# Mutating an antibody against a TNase-like protein

The starting design was an antibody Fv set against a TNase-like domain-containing protein from Alphaproteobacteria, with its heavy and light chain loops meeting a surface of loop, helix and strand. All structures and binding outcomes here were predicted from models, not measured.

Target sequence: MAALSCLATDGDTLRCGSERVRLVGIDAPEMPGHCASGRICVKGDPFASRDALSEAMRGKTLTIVRLGKDRYGRTIADVRADGKSLSCAQIKAGQAIYVKKWDNGQTVARQCGE

Starting design: VH: EVQLVQSGAEVKKPGESLNISCKASGYSFTSFYIAWVRQLPGKGLEWMGIILPGTGVTRYSPSFQGQVTISADKSISTAYLQWRSLKASDSAVYYCARNLNSDNYFELWGRGTLVTVSS VL: QSVLTQPPSVSGAPGQRVTISCAGSSSNIGALDYVYWYQQLPGTAPKLLIYGNNKRPSGVPDRFSGSKSGTSASLAITGLQAEDEADYYCQSIDLGQRFAYVFGTGTKVTVL

Here is the predicted structure of the unmutated complex.
Amino acid sequence: MAALSCLATDGDTLRCGSERVRLVGIDAPEMPGHCASGRICVKGDPFASRDALSEAMRGKTLTIVRLGKDRYGRTIADVRADGKSLSCAQIKAGQAIYVKKWDNGQTVARQCGE
Amino acid sequence: EVQLVQSGAEVKKPGESLNISCKASGYSFTSFYIAWVRQLPGKGLEWMGIILPGTGVTRYSPSFQGQVTISADKSISTAYLQWRSLKASDSAVYYCARNLNSDNYFELWGRGTLVTVSS
Amino acid sequence: QSVLTQPPSVSGAPGQRVTISCAGSSSNIGALDYVYWYQQLPGTAPKLLIYGNNKRPSGVPDRFSGSKSGTSASLAITGLQAEDEADYYCQSIDLGQRFAYVFGTGTKVTVL
Repeated sequence: MAALSCLATDGDTLRCGSERVRLVGIDAPEMPGHCASGRICVKGDPFASRDALSEAMRGKTLTIVRLGKDRYGRTIADVRADGKSLSCAQIKAGQAIYVKKWDNGQTVARQCGE
Repeated sequence: EVQLVQSGAEVKKPGESLNISCKASGYSFTSFYIAWVRQLPGKGLEWMGIILPGTGVTRYSPSFQGQVTISADKSISTAYLQWRSLKASDSAVYYCARNLNSDNYFELWGRGTLVTVSS
Repeated sequence: QSVLTQPPSVSGAPGQRVTISCAGSSSNIGALDYVYWYQQLPGTAPKLLIYGNNKRPSGVPDRFSGSKSGTSASLAITGLQAEDEADYYCQSIDLGQRFAYVFGTGTKVTVL
């Protein structure tokens, strides 16, 4: 099994080769220019949120459970670094918020006690 | 007209403070990031940092973290680059630039501010 | 700070084609669809030249084009003219451990 290799593009989004992956059950601050006027966007520092996700993966073995696709073609997934949920890590770091509506099968709720 | 107007050239001595400005006009100042870019004499472009004036969110390049302060005043649509204590090695042209259309490039640039620091 | 590597200079006669390379890594150019290019005429601010392969701002002639392959990008100038004598910079973002904007080292184009 080849090791999964991903780069964080946002605090809730990875690029794993050509695959765009949205972390299940969370929403993070948007990177530059993506929070349109009048839209309710997650408050916080998008650079810190993105970098926290990158640090959570550093030097670790990633595993992925694909849960579906969104309407933009991104894979919705439970991605884990050395067995630890990245969605949960982002919530506990204060770098993303839990979104029950986006938590396929209550994956994040079970892992994080949401 | 959409533009970024930078403050004029500065001649300073080592140890002095400095605040240079970048005034935006013709667009919604709070909705787009403003970056600062340094160009040392005869050298290339270096990204220093970026700010979203609407939230105050700021990211510095590692090379400039702790060396300068980037800020914005929403009431006058102006971004700032500040030094507490200038060094001779700070002599350069400093540009402000805006992200346009939510992409990762800088379409709109100020004309630059020449800062000369000499003992 | 990460940097994209460009040749220091290239030259060509009027009417010729020149190319400027831009070498990056898997965390910047290799992770993105596009690389951006700026022209800096002597004594002036940089100006956006290319914001996607054949995407150019209004007023930039179509003899300027960009491309990328793998972790590298290239700017081509066809029909080289005296007014093209300038410094050219590529630019990307870096998606490594810390997010950054990264510029190339710059290339002086000389028209012979």

H: and L: mark the antibody's heavy and light chains, and unprefixed residues belong to the target. Numbering runs sequentially along each chain.

H:Tyr33, H:Ile50, H:Val57, H:Arg59 and L:Phe99 gathered around the target's helical Phe47. Salt bridges joined H:Arg59 to Asp51 and L:Asp33 to Arg15, while the CDR-L3 backbone hydrogen-bonded to Arg50, Asp51 and Ser54.

## Mutant 1

L:Leu95Ala and L:Phe99Tyr altered CDR-L3, where the leucine had touched Leu7 and Thr9, and the phenylalanine Met31, Phe47 and Arg50.

Predicted binding was greatly reduced, and the antibody could not be placed reliably. Alanine may have left a gap, or tyrosine's hydroxyl may have suited its largely nonpolar surroundings poorly.

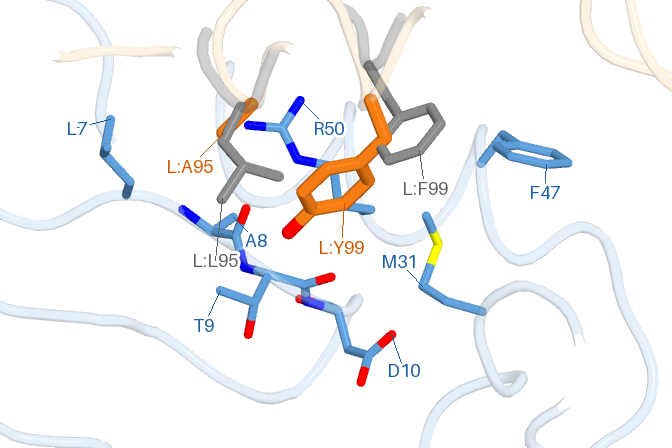
L:Leu95Ala and L:Phe99Tyr overlaid on the earlier pose near Leu7, Thr9, Met31 and Phe47, with old side chains gray, new ones orange and target residues blue. Here and below, any dashes link polar atoms that lie close in one sampled model; a bond that most other predictions lack is treated as absent in the text.

## Mutant 2

H:Val57Ile changed a CDR-H2 residue lying against Asp45 and Phe47. H:Leu100Ser and H:Asp103Gly changed CDR-H3 residues without steady contacts.

The modelled interaction got stronger, making this the best design so far. The longer H:Ile57 also reached Pro46, H:Ser100 grazed Gly33, and H:Gly103 formed a backbone-to-backbone hydrogen bond with Gly33. Fuller packing and a more pliable loop may both have helped.

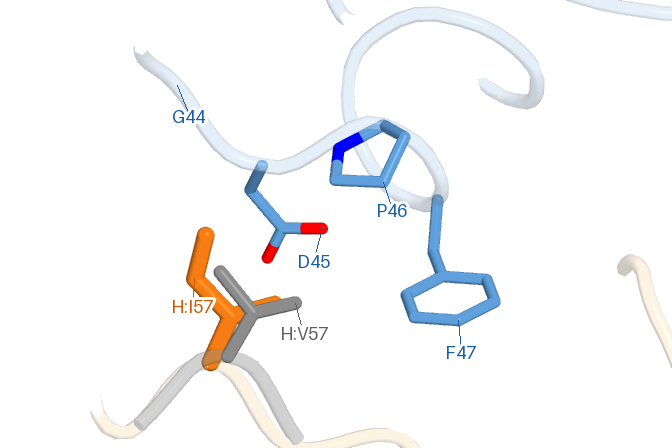
H:Val57Ile beside Asp45, Pro46 and Phe47.

## Mutant 3

H:Glu107Asp shortened a CDR-H3 residue with no steady contact. L:Gln97Gly removed a CDR-L3 side chain resting against Arg58.

Predicted binding improved, and both mutations were kept. L:Gly97 retained its backbone hydrogen bond to Arg50, although L:Gly96 lost its own, and H:Asp107 stayed off the target. Elsewhere, H:Asn99 met Pro32, L:Leu95 leaned against Arg50, and the H:Ser102 backbone bonded to Gly33. The benefit was probably indirect, arising as the loops resettled.

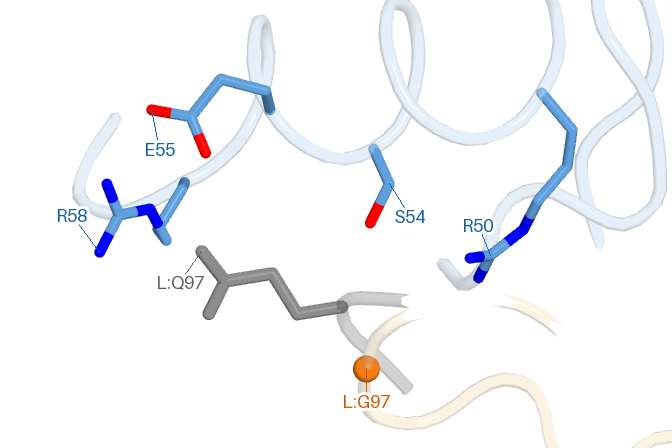
L:Gln97Gly near Arg50, Ser54 and Arg58.

## Mutant 4

H:Asn104Trp replaced a CDR-H3 residue hydrogen-bonded to His34 and the Pro32 backbone. It came with L:Leu32Val, at the edge of Arg15, and L:Ile93Val, which had no steady contact.

The modelled interaction grew stronger, and this became the best design so far. H:Trp104 kept the bond to Pro32 and spread across Met31, Pro32 and His34, while H:Ile50 also reached Pro32. Neither valine gained contacts, and the light chain lost links to Arg15 and Asp51. The broad indole ring was the likeliest contributor, though it was not tested alone.

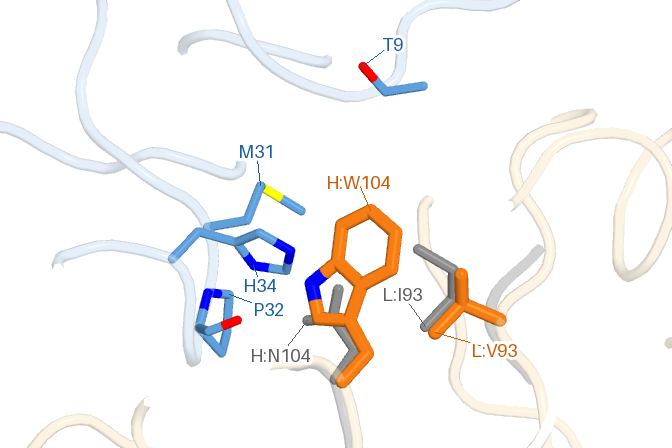
H:Asn104Trp and L:Ile93Val with Met31, Pro32 and His34.

## Mutant 5

L:Phe99Tyr added a hydroxyl to the ring touching Met31, Phe47 and Arg50. L:Tyr101Gln replaced a CDR-L3 residue that skimmed Pro32.

Predicted binding was reduced. L:Tyr99 lost its packing against Arg50, L:Gln101 still only skimmed Pro32, and H:Trp104 came away from Met31 and Pro32. Either mutation may have unsettled the neighbouring tryptophan.

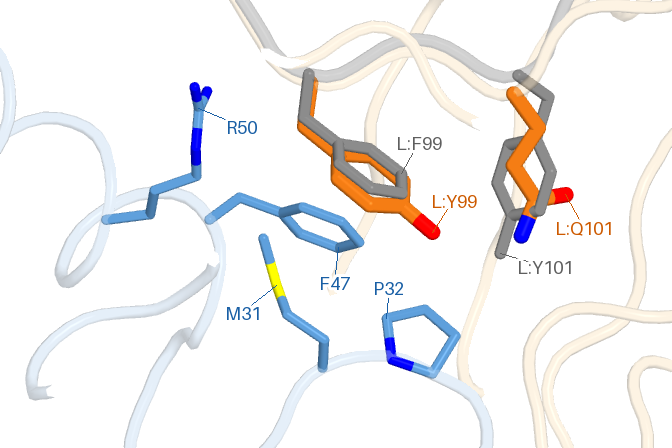
L:Phe99Tyr and L:Tyr101Gln near Met31, Pro32, Phe47 and Arg50.

## Mutant 6

H:Ile57Asp, H:Gly103His and H:Trp104Ser changed the residues that met Asp45 to Phe47, the Gly33 backbone, and Met31, Pro32 and His34, respectively.

The modelled interaction became much weaker, with no dependable placement. Plausibly, aspartate repelled Asp45, histidine crowded the loop, or serine covered too little surface.

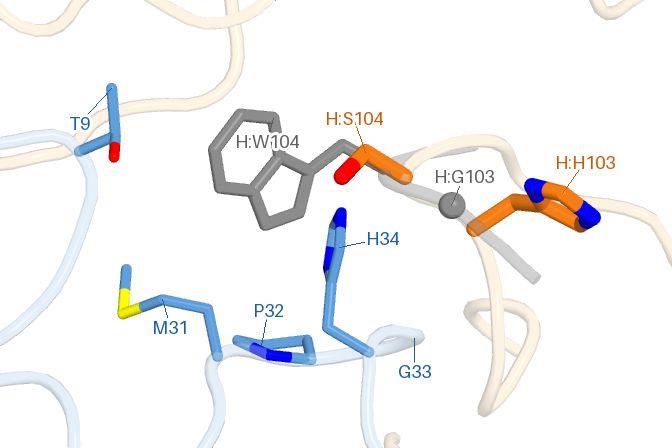
H:Trp104Ser and H:Gly103His overlaid on the earlier pose beside Met31 to His34.

## Mutant 7

H:Tyr33Lys replaced the CDR-H1 ring contacting Pro32 and Phe47. L:Gly30Ala changed a CDR-L1 residue that brushed Arg15.

Predicted binding was sharply reduced, and the antibody shifted. H:Lys33 touched only Pro32, L:Ala30 made no steady contact, and H:Ile57 left Pro46 and Phe47. A flexible, charged side chain was probably a poor substitute for a ring on this nonpolar patch.

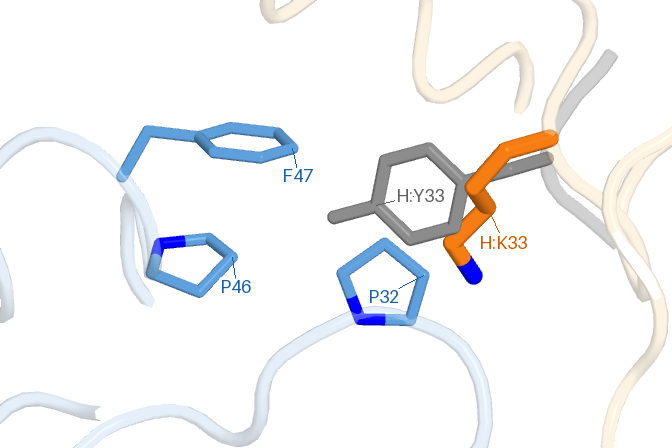
H:Tyr33Lys beside Pro32, Pro46 and Phe47.

## Mutant 8

H:Ile50Asn changed a CDR-H2 contact with Pro32 and Phe47, and L:Leu95Arg a contact with Leu7, Thr9 and Arg50. L:Ser27Met lengthened a CDR-L1 residue that grazed Leu7.

No credible complex emerged, and predicted binding was greatly reduced. Two hydrophobic contacts had become polar, and the new arginine may also have been repelled by Arg50.

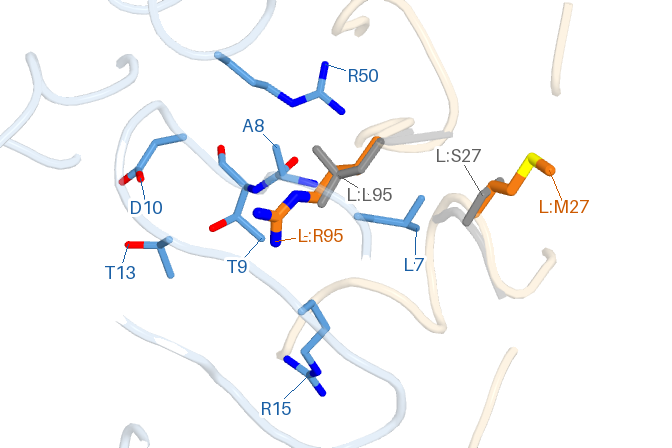
L:Leu95Arg and L:Ser27Met overlaid on the earlier pose near Leu7, Thr9 and Arg50.

## Mutant 9

H:Tyr33Lys again replaced the ring against Pro32 and Phe47. H:Ser102Asn and H:Gly103Phe enlarged the residues whose backbones bonded to Gly33.

The modelled interaction got far weaker, and its geometry was uncertain. Losing the tyrosine may have been compounded by bulk where the two backbones had approached closely.

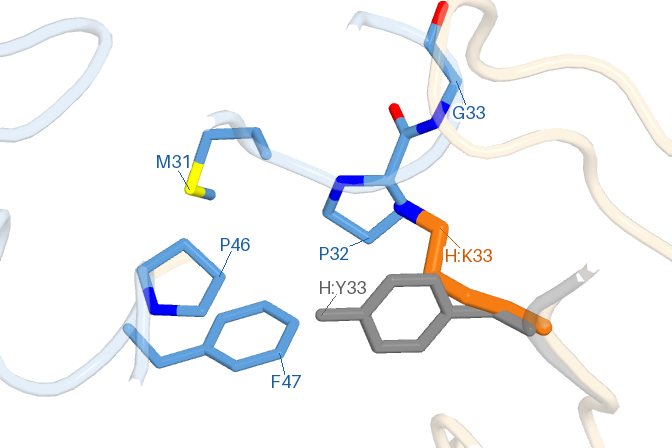
H:Tyr33Lys overlaid on the earlier pose near Pro32 and Phe47.

## Mutant 10

H:Arg59Gly removed the CDR-H2 side chain that lay against Phe47 and paired with Asp51. L:Leu95Pro changed the residue contacting Leu7, Thr9 and Arg50.

Predicted binding was severely reduced, leaving no trustworthy pose. Glycine could not supply the salt bridge, and proline may have distorted a backbone that had hydrogen-bonded to Arg50.

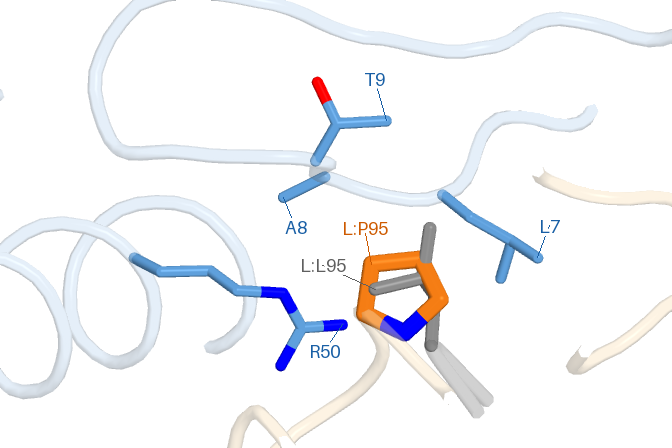
L:Leu95Pro overlaid on the earlier pose beside Leu7, Thr9 and Arg50.

## Mutant 11

H:Ile57Glu put an acid at the position touching Asp45, Pro46 and Phe47. L:Val32Leu restored the original residue at the edge of Arg15.

The modelled interaction weakened greatly. H:Glu57 sat close to the like-charged Asp45 and lost Pro46 and Phe47, while L:Leu32 remained peripheral. H:Gly103 also lost its bond to Gly33. Repulsion and lost packing probably outweighed the contacts gained elsewhere.

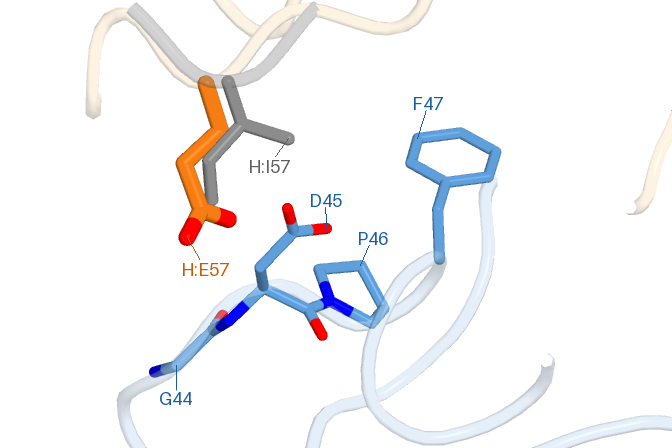
H:Ile57Glu beside Asp45, Pro46 and Phe47.

## Mutant 12

H:Ile57Phe offered a ring to the same Asp45 to Phe47 stretch. L:Gly96Ala changed a CDR-L3 residue lightly touching Leu7 and Arg50.

Predicted binding was reduced, despite new CDR-L3 contacts with Asp51 and Ser54. H:Phe57 lay against Gly44 and Asp45, away from Pro46 and Phe47, while L:Ala96 touched much as glycine had. Position 57 seemed to need the right shape as well as hydrophobicity.

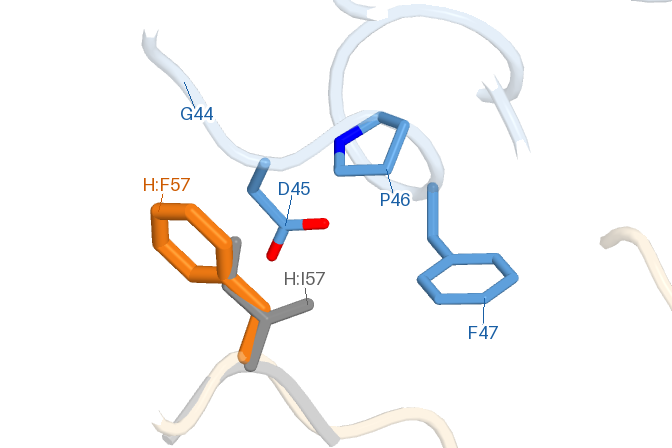
H:Ile57Phe beside Gly44 to Phe47.

## Mutant 13

L:Asp33Phe replaced the CDR-L1 salt-bridge partner of Arg15. H:Ser100Met and L:Tyr101Trp enlarged residues that grazed Gly33 and Pro32, respectively.

The modelled interaction was much weaker. L:Phe33 lay against Arg15 and Arg20, and L:Trp101 reached Phe47, but H:Met100 made no steady contact. H:Gly103 lost Gly33, and H:Trp104 lost Met31. The new packing apparently could not offset the missing charge pair and disturbed CDR-H3.

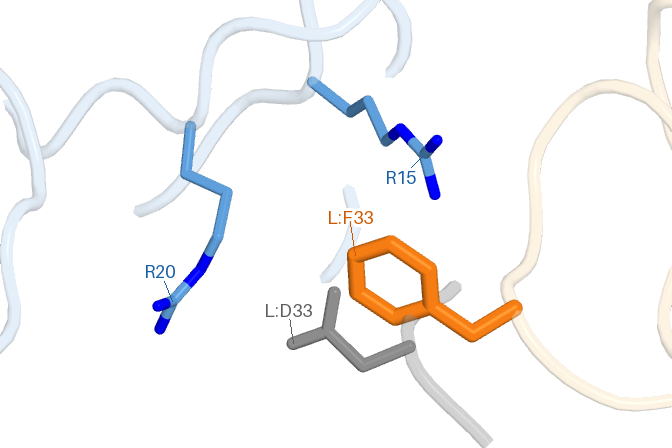
L:Asp33Phe beside Arg15 and Arg20.

## Mutant 14

H:Ser102Leu and H:Gly103Ser changed the pair bonded to the Gly33 backbone. L:Gly30Glu added an acid where glycine had brushed Arg15.

Predicted binding was greatly reduced. Both bonds to Gly33 gave way to glancing contacts, and L:Glu30 formed no salt bridge. The larger CDR-H3 side chains probably prevented the backbones from aligning.

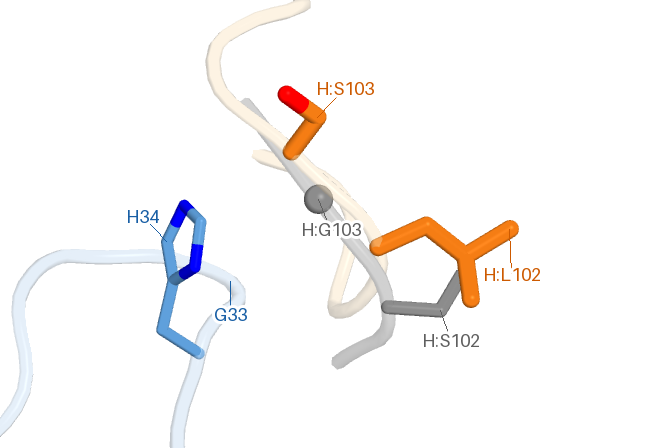
H:Ser102Leu and H:Gly103Ser beside Gly33 and His34.

## Mutant 15

L:Leu95Thr shortened the side chain against Leu7, Thr9 and Arg50. L:Ser27Ile and L:Tyr101Met changed residues that lightly touched Leu7 and Pro32, respectively.

The modelled interaction became far weaker. L:Ile27 and L:Met101 engaged those neighbours more fully, but L:Thr95 kept only its backbone bond to Arg50. As in mutants 11 to 14, H:Ile50 lost Pro32. Threonine was probably too short and polar to replace leucine.

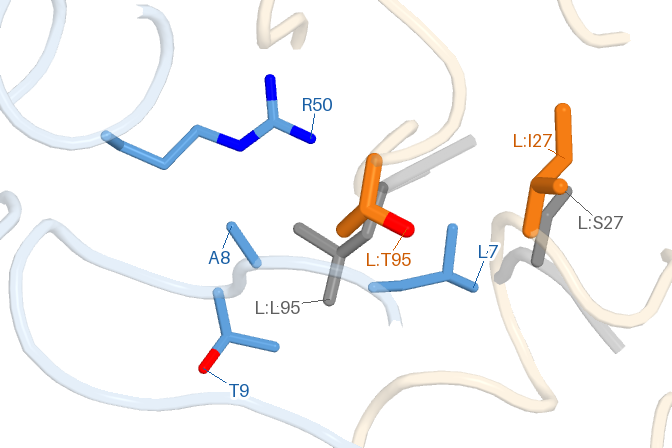
L:Leu95Thr and L:Ser27Ile near Leu7, Thr9 and Arg50.

## The final design

Mutant 4 was the best overall, with a confidently modelled interface and predicted binding greatly improved over the start. It carried H:Val57Ile, H:Leu100Ser, H:Asp103Gly, H:Asn104Trp, H:Glu107Asp, L:Leu32Val, L:Ile93Val and L:Gln97Gly.

Final design: VH: EVQLVQSGAEVKKPGESLNISCKASGYSFTSFYIAWVRQLPGKGLEWMGIILPGTGITRYSPSFQGQVTISADKSISTAYLQWRSLKASDSAVYYCARNSNSGWYFDLWGRGTLVTVSS VL: QSVLTQPPSVSGAPGQRVTISCAGSSSNIGAVDYVYWYQQLPGTAPKLLIYGNNKRPSGVPDRFSGSKSGTSASLAITGLQAEDEADYYCQSVDLGGRFAYVFGTGTKVTVL

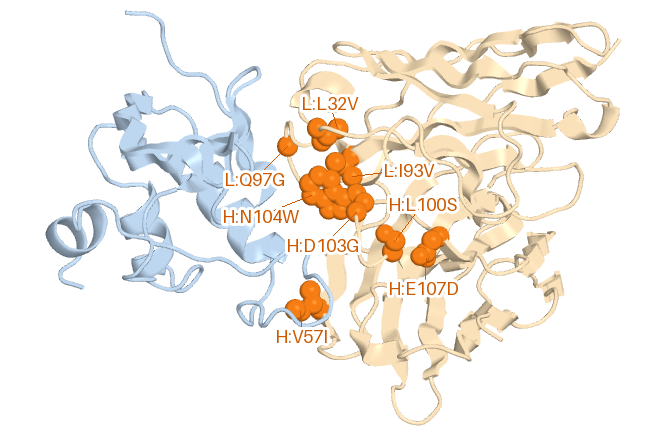
The final complex, with the target pale blue, the antibody pale orange and side chains differing from the start as orange spheres.

## What this target wanted

Because every mutant combined mutations, single-position preferences remained inferences. The predictions favored enclosing Pro32 and Phe47 with aromatic H:Tyr33 and L:Phe99 and aliphatic H:Ile50 and H:Ile57. Along Met31 to His34, they favored small H:Ser102 and H:Gly103 for backbone hydrogen bonding, followed by a broad H:Trp104. L:Leu95 covered Leu7 and Thr9, L:Gly97 met Arg50 through its backbone, and H:Arg59 and L:Asp33 supplied the charges opposite Asp51 and Arg15.

The predictions disfavored acids or a bulky ring at heavy position 57, polar replacements around Phe47, larger residues facing Gly33, substitution of L:Leu95, and removal of either salt bridge.